# Side-chain chemistry at a minibinder interface with aspartate kinase

The site considered here, on an aspartate kinase from Spirochaetota, mixes nonpolar side chains with charged groups and exposed backbone. A binder must displace water from this uneven surface while compensating the polar groups it buries. All structures and outcomes below are computed, and real binding may differ.

The target sequence, possibly a single domain of the enzyme, is: MADSVSSCVKRIVDRSPFIHEMLINGILSFSNYASSIQGEVQKAYGKEVKSSAIVMALRRYAEELRKGSQKKNVGNVEYGIVMKTNIFDLNLVRRDSFISKLGVLYGQISTEKGDFLNITLGSHEVSLAVSEKYRSLVNELAKDEEVLNKMDDLVALSLVFTGDFLQTPGIVYEAVRHLAWEQINVIEIVSTMNELTFVIKREDSMKAFDVLQGFLSAN

The starting minibinder, 63 residues forming a short strand and two helices, is: MQFQISFSRKARELLQELNKLVEQLKNSDDEEEKERLIREADEALEELARVIQESFRALRERR

Backbone model:
Amino acid sequence: MADSVSSCVKRIVDRSPFIHEMLINGILSFSNYASSIQGEVQKAYGKEVKSSAIVMALRRYAEELRKGSQKKNVGNVEYGIVMKTNIFDLNLVRRDSFISKLGVLYGQISTEKGDFLNITLGSHEVSLAVSEKYRSLVNELAKDEEVLNKMDDLVALSLVFTGDFLQTPGIVYEAVRHLAWEQINVIEIVSTMNELTFVIKREDSMKAFDVLQGFLSAN
Amino acid sequence: MQFQISFSRKARELLQELNKLVEQLKNSDDEEEKERLIREADEALEELARVIQESFRALRERR
């Protein structure tokens, strides 16, 4: 037995988190969207469905979404949020001369003092996100290199998980989706086995923190 | 030599594209444009998630 029109509509809508935001915020026309998904709803339902019935289903679901404070359960993943401030980012053309110098920087970083170091090696570029206190050392190491970009006054906002968060495939997806919806400009995104870090501008830091805290705490 | 997982230039480009698409969605008055932008944003997000997940998987498979 096929499900109701409402359940078919819900399944179609649930495939796009941006549709959820558009419906909740009243940005998407119910009638235009109902017409655009009508063929798909009819295929799922197994019978012809009037677009007016789909509009009613969308309206009901949008109201349900507005009332529900918890939209999705990301599971019972234990986590911490850590913010490190006073970070700058330097992007260089990748050359072996600079690669050989990175050991010096790595040797001087102290994690006990809250220092931050991220080195990203691309095919043609090297990116450094590092604590401001090491600016003079980095400038000396990079003095003969070709600088592609510099950014100052950054923060590193890290989600630190216990256990194997890779078995929770939606958590990266949802984190990025929420940050994108709030239009937070992420300069770098770095992951390790148990940690996902976003490098962002300081002016966005409290908003980004609130977004991630709210999303993860909704369980 | 390798100090961390690197998200490629592709990942940064997808993040920048996604931010731009969301801005356009919030400011659009055209319903056909909104639906096109939603599809593009969904595609960018799925591709970004795939790129990130592939990076994690590669690390795990090096046991």

Each step alters the parent, meaning the best design so far, and is compared with it. Substitutions always refer to the binder.

## The target's sheet and adjoining helices

Binding to the target after R12N is predicted to be about the same. On the first helix, R12 forms salt bridges with target E125 and E188 and a hydrogen bond to S127. The shorter, neutral asparagine instead rests against E188 and bonds to the backbone of target I189, while binder Q4 and S6 gain backbone pairing with the target. These gains may offset the lost charge pairs. The parent stays.

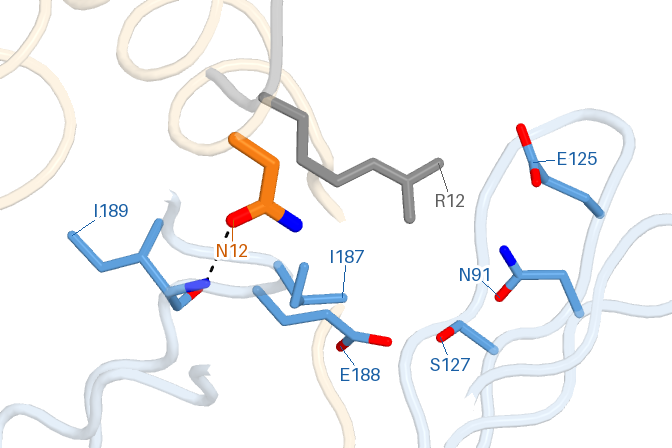
R12N near target E125, S127, E188 and I189, with the old side chain gray, the new one orange and target residues blue. Only one of the repeated predictions is pictured each time, with dashes for its possible hydrogen bonds; a bond that most other predictions lack is treated as absent in the text.

Predicted affinity for the combination V22Q, K26D and I38E is severely compromised, and it is set aside. In the parent, V22 touches target F18, A180 and W181, K26 meets W181, and I38 on the second helix covers target I19 and M22. The variant has no reliable pose. Burying polar and acidic groups against this nonpolar patch is plausibly costly, although no single substitution can be blamed.

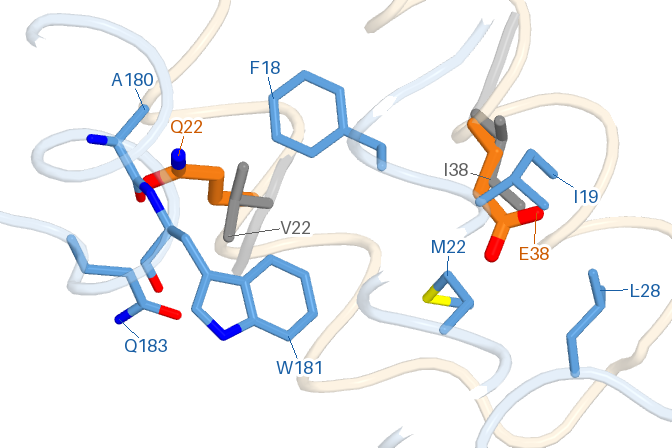
V22Q and I38E, laid onto the parent's pose, near target F18, I19, M22, A180 and W181.

Introducing Q4K into the binder's strand leaves its predicted affinity essentially unchanged. Glutamine lies against target N118, whereas lysine lies against V190 and T192, and binder K34 loses touch with target M22. One modest contact seems to replace another, and Q4 is retained.

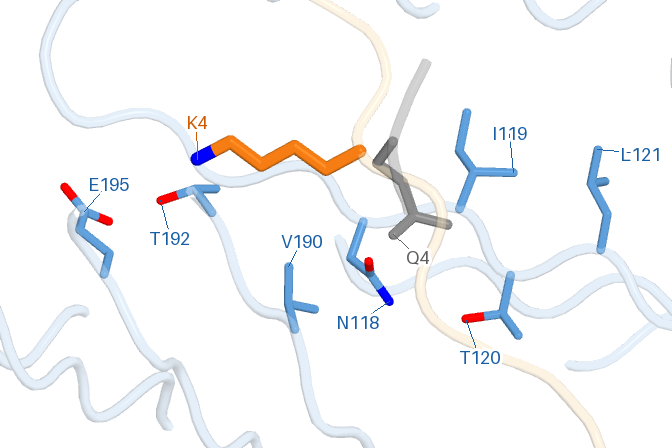
Q4K among target N118, V190 and T192.

All told, the L18Y variant is expected to bind more weakly. L18, on the first helix, fits against target F18 and A180. The model cannot place the variant with confidence, but a larger ring bearing a hydroxyl may be hard to accommodate in this nonpolar space. Leucine remains.

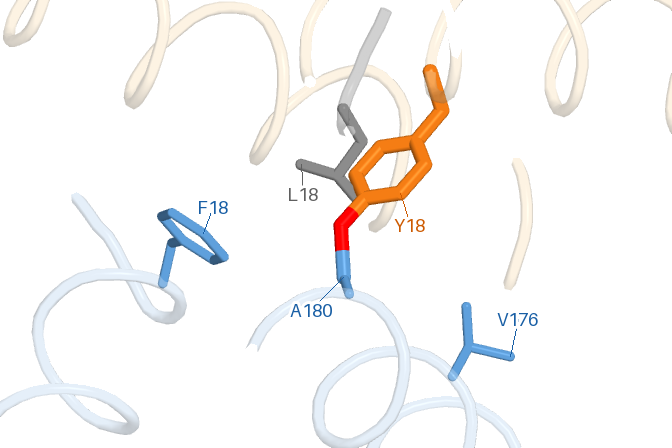
L18Y beside target F18, V176 and A180.

## The target loop around Q183 and the binder's ends

Modelled binding improves after I5S, N19F and K26Q together, and this variant becomes the parent. N19 offers a hydrogen bond to the backbone of target I184, whereas F19 spreads over L179, A180, Q183 and I184 and makes a backbone hydrogen bond to Q183. Q26 preserves the lysine's contacts with target W181. Loop position 5 is marginal as either residue, though nearby F3 and Q4 gain packing on target I119, T120 and L121. The broader coverage by F19 is an attractive explanation, but it is not tested alone.

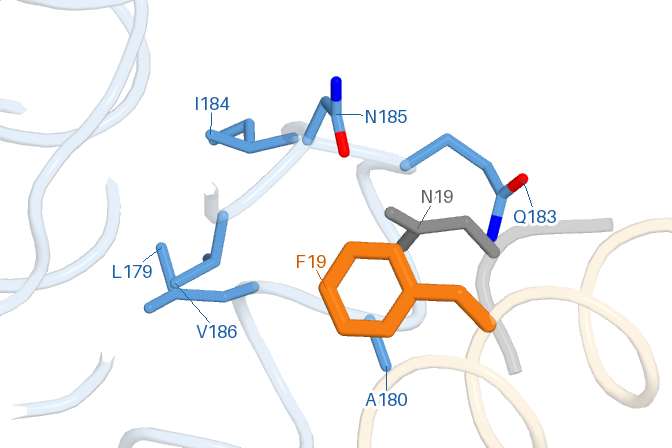
N19F beside target L179, A180, Q183 and I184.

For Q2E, predicted affinity is practically unaltered. Q2 pairs through its backbone with target I119 and touches T192, while glutamate keeps no persistent contact. This end of the strand apparently contributes little in this parent, which is retained.

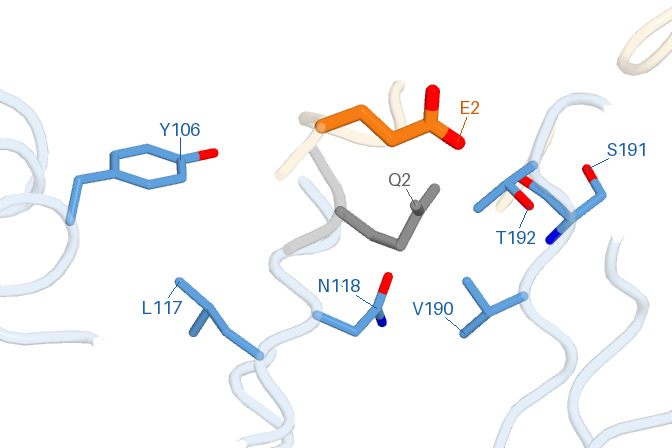
Q2E near target L117, N118 and T192.

Introducing L18Y into the current parent again decreases predicted affinity. The leucine's contacts with target F18 and A180 give way to an uncertain pose, and the substitution is dropped. The same result in both backgrounds suggests a local mismatch with tyrosine.

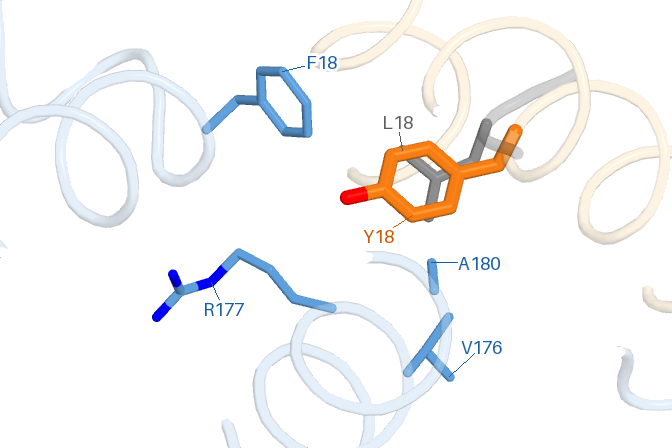
L18Y with target F18, V176, R177 and A180.

The L59A variant is predicted to bind more strongly and is carried forward. Near the end of the second helix, L59 leans on target T192, whereas alanine only grazes M193. Binder Q53 gains contact with target L166, while F3 and Q4 lose some packing. These contacts do not readily explain the gain, though a smaller side chain may let the helix settle more comfortably.

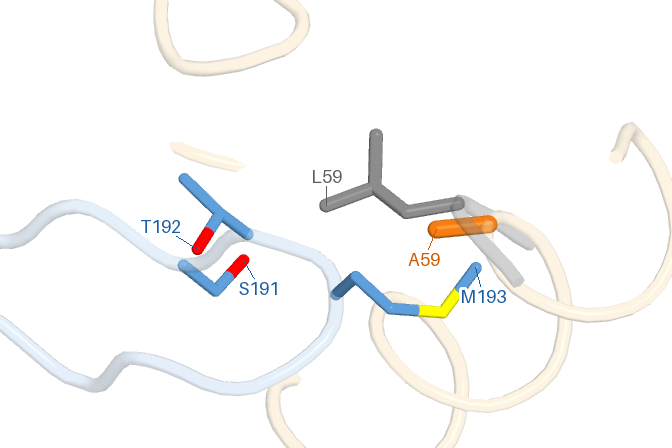
L59A near target S191, T192 and M193.

## The nonpolar surface beneath both helices

Binding after Q2S, V22L and L45W is predicted to fall sharply, with no dependable pose, so the parent stands. Q2 only skims target F116 and L117, but V22 sits against F18, A180 and W181, and L45 is surrounded by target F18, Y173, V176 and R177. Enlarging both of these well-packed side chains probably crowds the interface, although their effects cannot be separated.

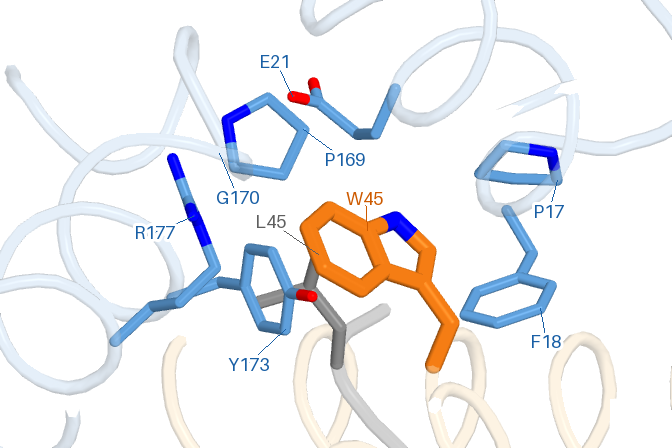
L45W among target P17, F18, Y173 and R177.

Predicted affinity for F3E, A49G and F56M together is compromised, and the set is discarded. Position 3 loses its faint contact with target S191. Glycine at 49 gives up the alanine's packing on target Y173 and may also destabilize the second helix. M56 retains target F165 and S191 but exchanges L166 and L196 for F161, N194 and E195. The loss cannot be assigned to any one change.

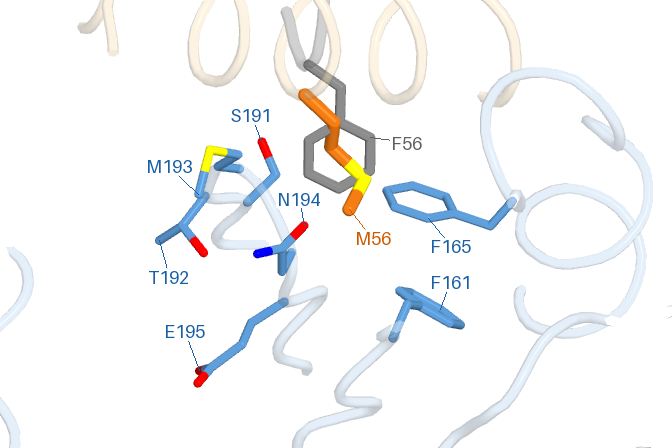
F56M near target F161, F165, S191, N194 and E195.

Introducing Q2P, F19V and E35V lowers predicted affinity, leaving the parent in place. P2 touches target Y106, but V19 keeps only A180 and Q183, losing the phenylalanine's reach to I184 and N185 and its backbone hydrogen bond. V35, on the second helix, cannot reproduce the glutamate's hydrogen bond to target S36. Reduced loop coverage and lost polar contacts may outweigh the packing gained by binder A11, R12 and L15.

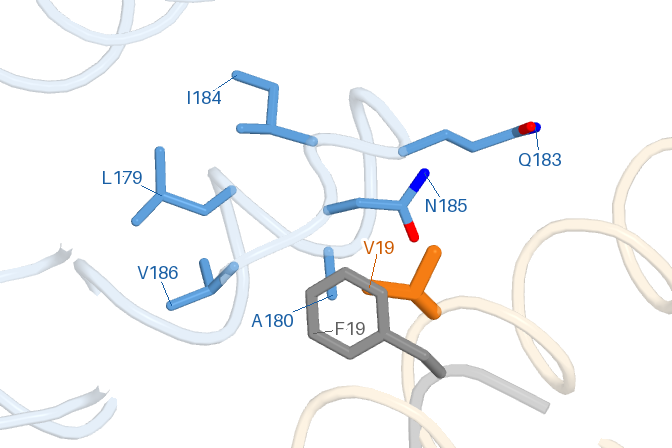
F19V beside target A180, Q183, I184 and N185.

The L15Y variant is expected to bind more strongly and becomes the parent. L15, on the first helix, touches only target V186. Tyrosine extends across L179, A180, V186 and I189 and hydrogen-bonds to the backbone of L179, A180 and I184. Some contacts shift elsewhere, but this isolated substitution suggests a pocket suited to an aromatic ring with a polar tip, in contrast to the space around binder L18.

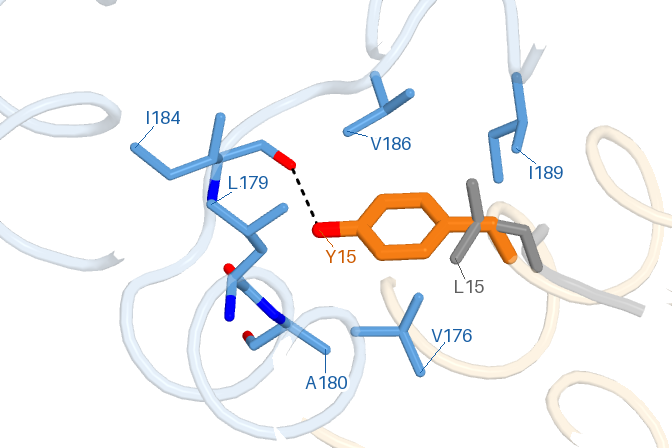
L15Y among target L179, A180, I184, V186 and I189.

Computed binding improves after I38A, Q53L and F56M, and all are carried forward. On the second helix, A38 touches target F18 and I19, where isoleucine touched I19 and M22. L53 adds target V172 to the glutamine's contact with P169, consistent with a nonpolar side chain suiting that surface. M56 again reaches target F161 and N194 while giving up L166 and L196, among others. Because F56M appears in both a weaker and a stronger combination, its own contribution is unresolved.

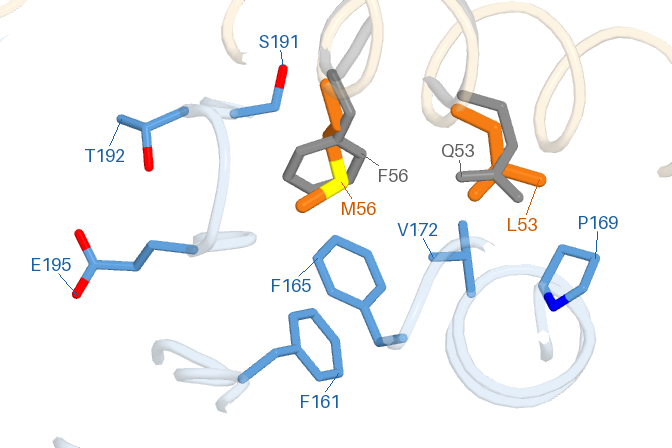
F56M and Q53L near target F161, F165, P169, V172 and S191.

## The rim of the interface

Predicted affinity for K10R is much the same, and lysine is kept. Neither residue makes a lasting contact from this position on the first helix, so exchanging one positive side chain for another would be expected to matter little.

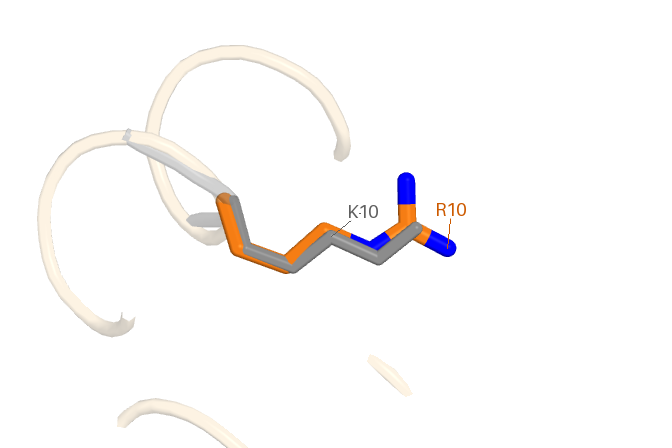
K10R, with no target residue close enough to be drawn.

Introducing S8N makes no appreciable difference to predicted affinity. S8 hydrogen-bonds to the backbone of target I189, whereas asparagine contacts I189 and V190 and bonds to S191. Meanwhile, binder Q2 loses its backbone pairing with target L117. Either small polar residue seems adequate at the start of the first helix, and serine stays.

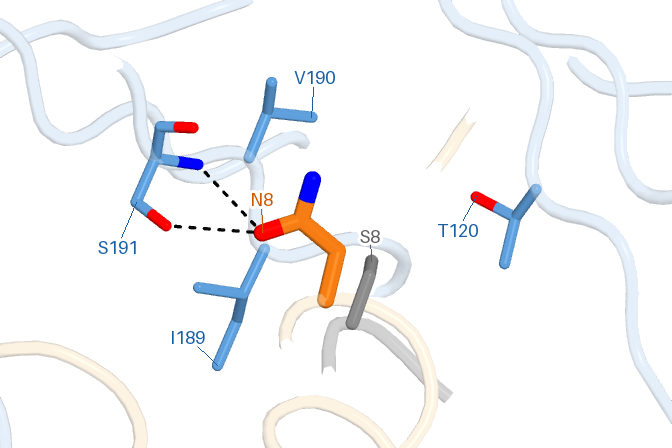
S8N beside target I189, V190 and S191.

All told, the S6E variant is predicted to bind much as the parent does, and it is not adopted. Serine has no stable contact, and glutamate merely brushes target L121 and S123. The added charge probably remains in water.

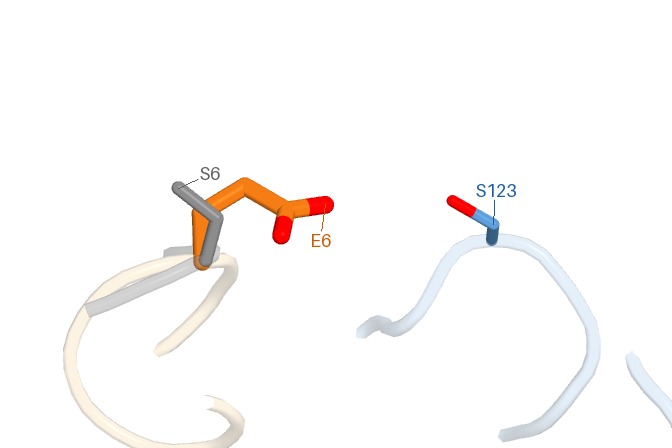
S6E near target S123.

Binding after L53Y is predicted to be roughly unchanged. Leucine covers target P169 and V172, while tyrosine covers L166 and P169 and hydrogen-bonds to the backbone of L166. The new bond may only compensate for leaving V172, and L53 is retained.

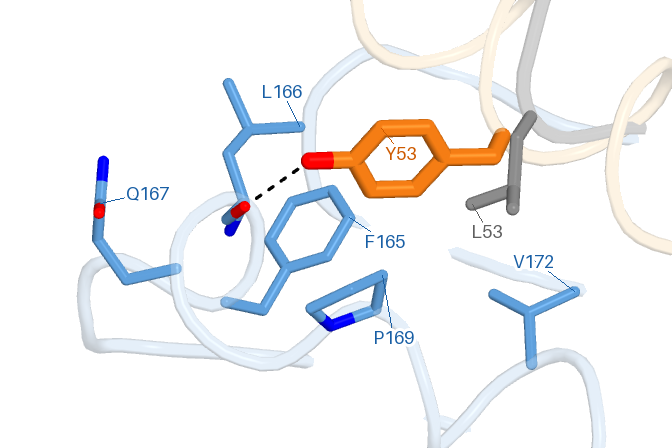
L53Y near target L166, P169 and V172.

Predicted affinity for Q2M, S8W and E23I together is greatly compromised, and the parent is kept. In that parent, Q2 pairs with the backbone of target L117 and I119, S8 bonds to the backbone of I189, and E23 scarcely reaches Q183. The variant has no trustworthy pose. Tryptophan may be too bulky where serine and asparagine both fit, but the other substitutions could contribute.

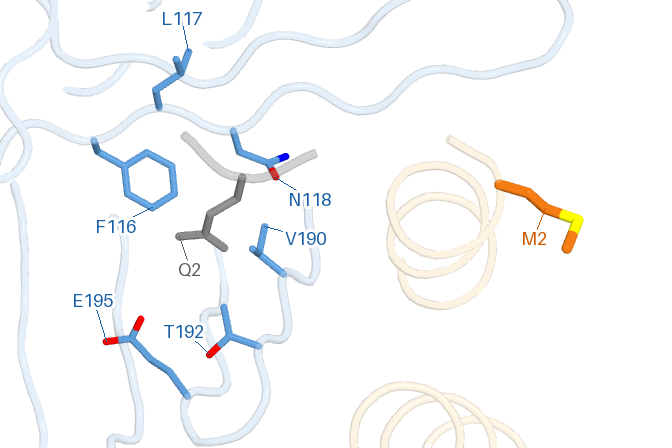
Q2M, laid onto the parent's pose, near target L117, N118 and V190.

## What the target asks of a binder

The best design carries I5S, L15Y, N19F, K26Q, I38A, Q53L, F56M and L59A. It has a confidently modelled interface and is predicted to bind far better than the starting design.

Its sequence is: MQFQSSFSRKARELYQELFKLVEQLQNSDDEEEKERLAREADEALEELARVILESMRAARERR

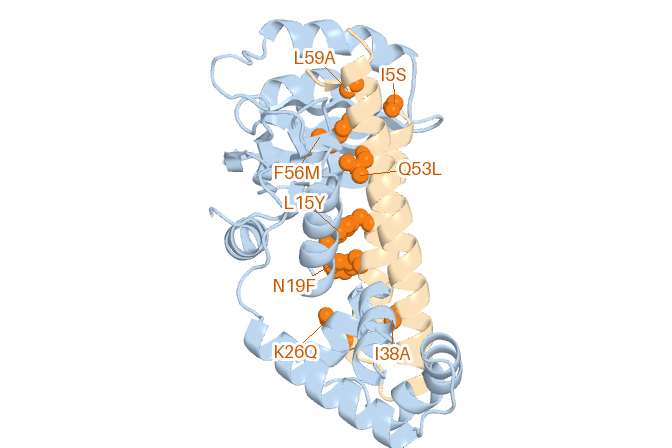
The final complex, with the target pale blue, the binder pale orange and side chains that differ from the start as orange spheres.

The predictions favor a nonpolar core of moderate size, with binder L18, V22 and L45 gathered around target F18 and the helix bearing Y173, V176, A180 and W181. Binder A49, I52, L53 and M56 continue this surface toward target P169 and F165. Aromatic bulk is favored at position 15, where tyrosine combines packing with hydrogen bonds to the target backbone, and less certainly at 19. Alanine is preferred to leucine at 59 and is accommodated at 38.

Around this core, the model places the binder's strand along target L117 and I119, a small polar residue at 8, Q26 against target W181 and E35 at target S36. R12 pairs with target E125 and E188, although asparagine serves about as well. Positions 4, 6 and 10 tolerate the charged residues tried.

The predictions argue most directly against tyrosine at 18. On evidence from combined substitutions only, they also discourage polar or acidic groups at 22 and 38, added bulk at 8, 22 and 45, valine at 19 and 35, and glycine at 49.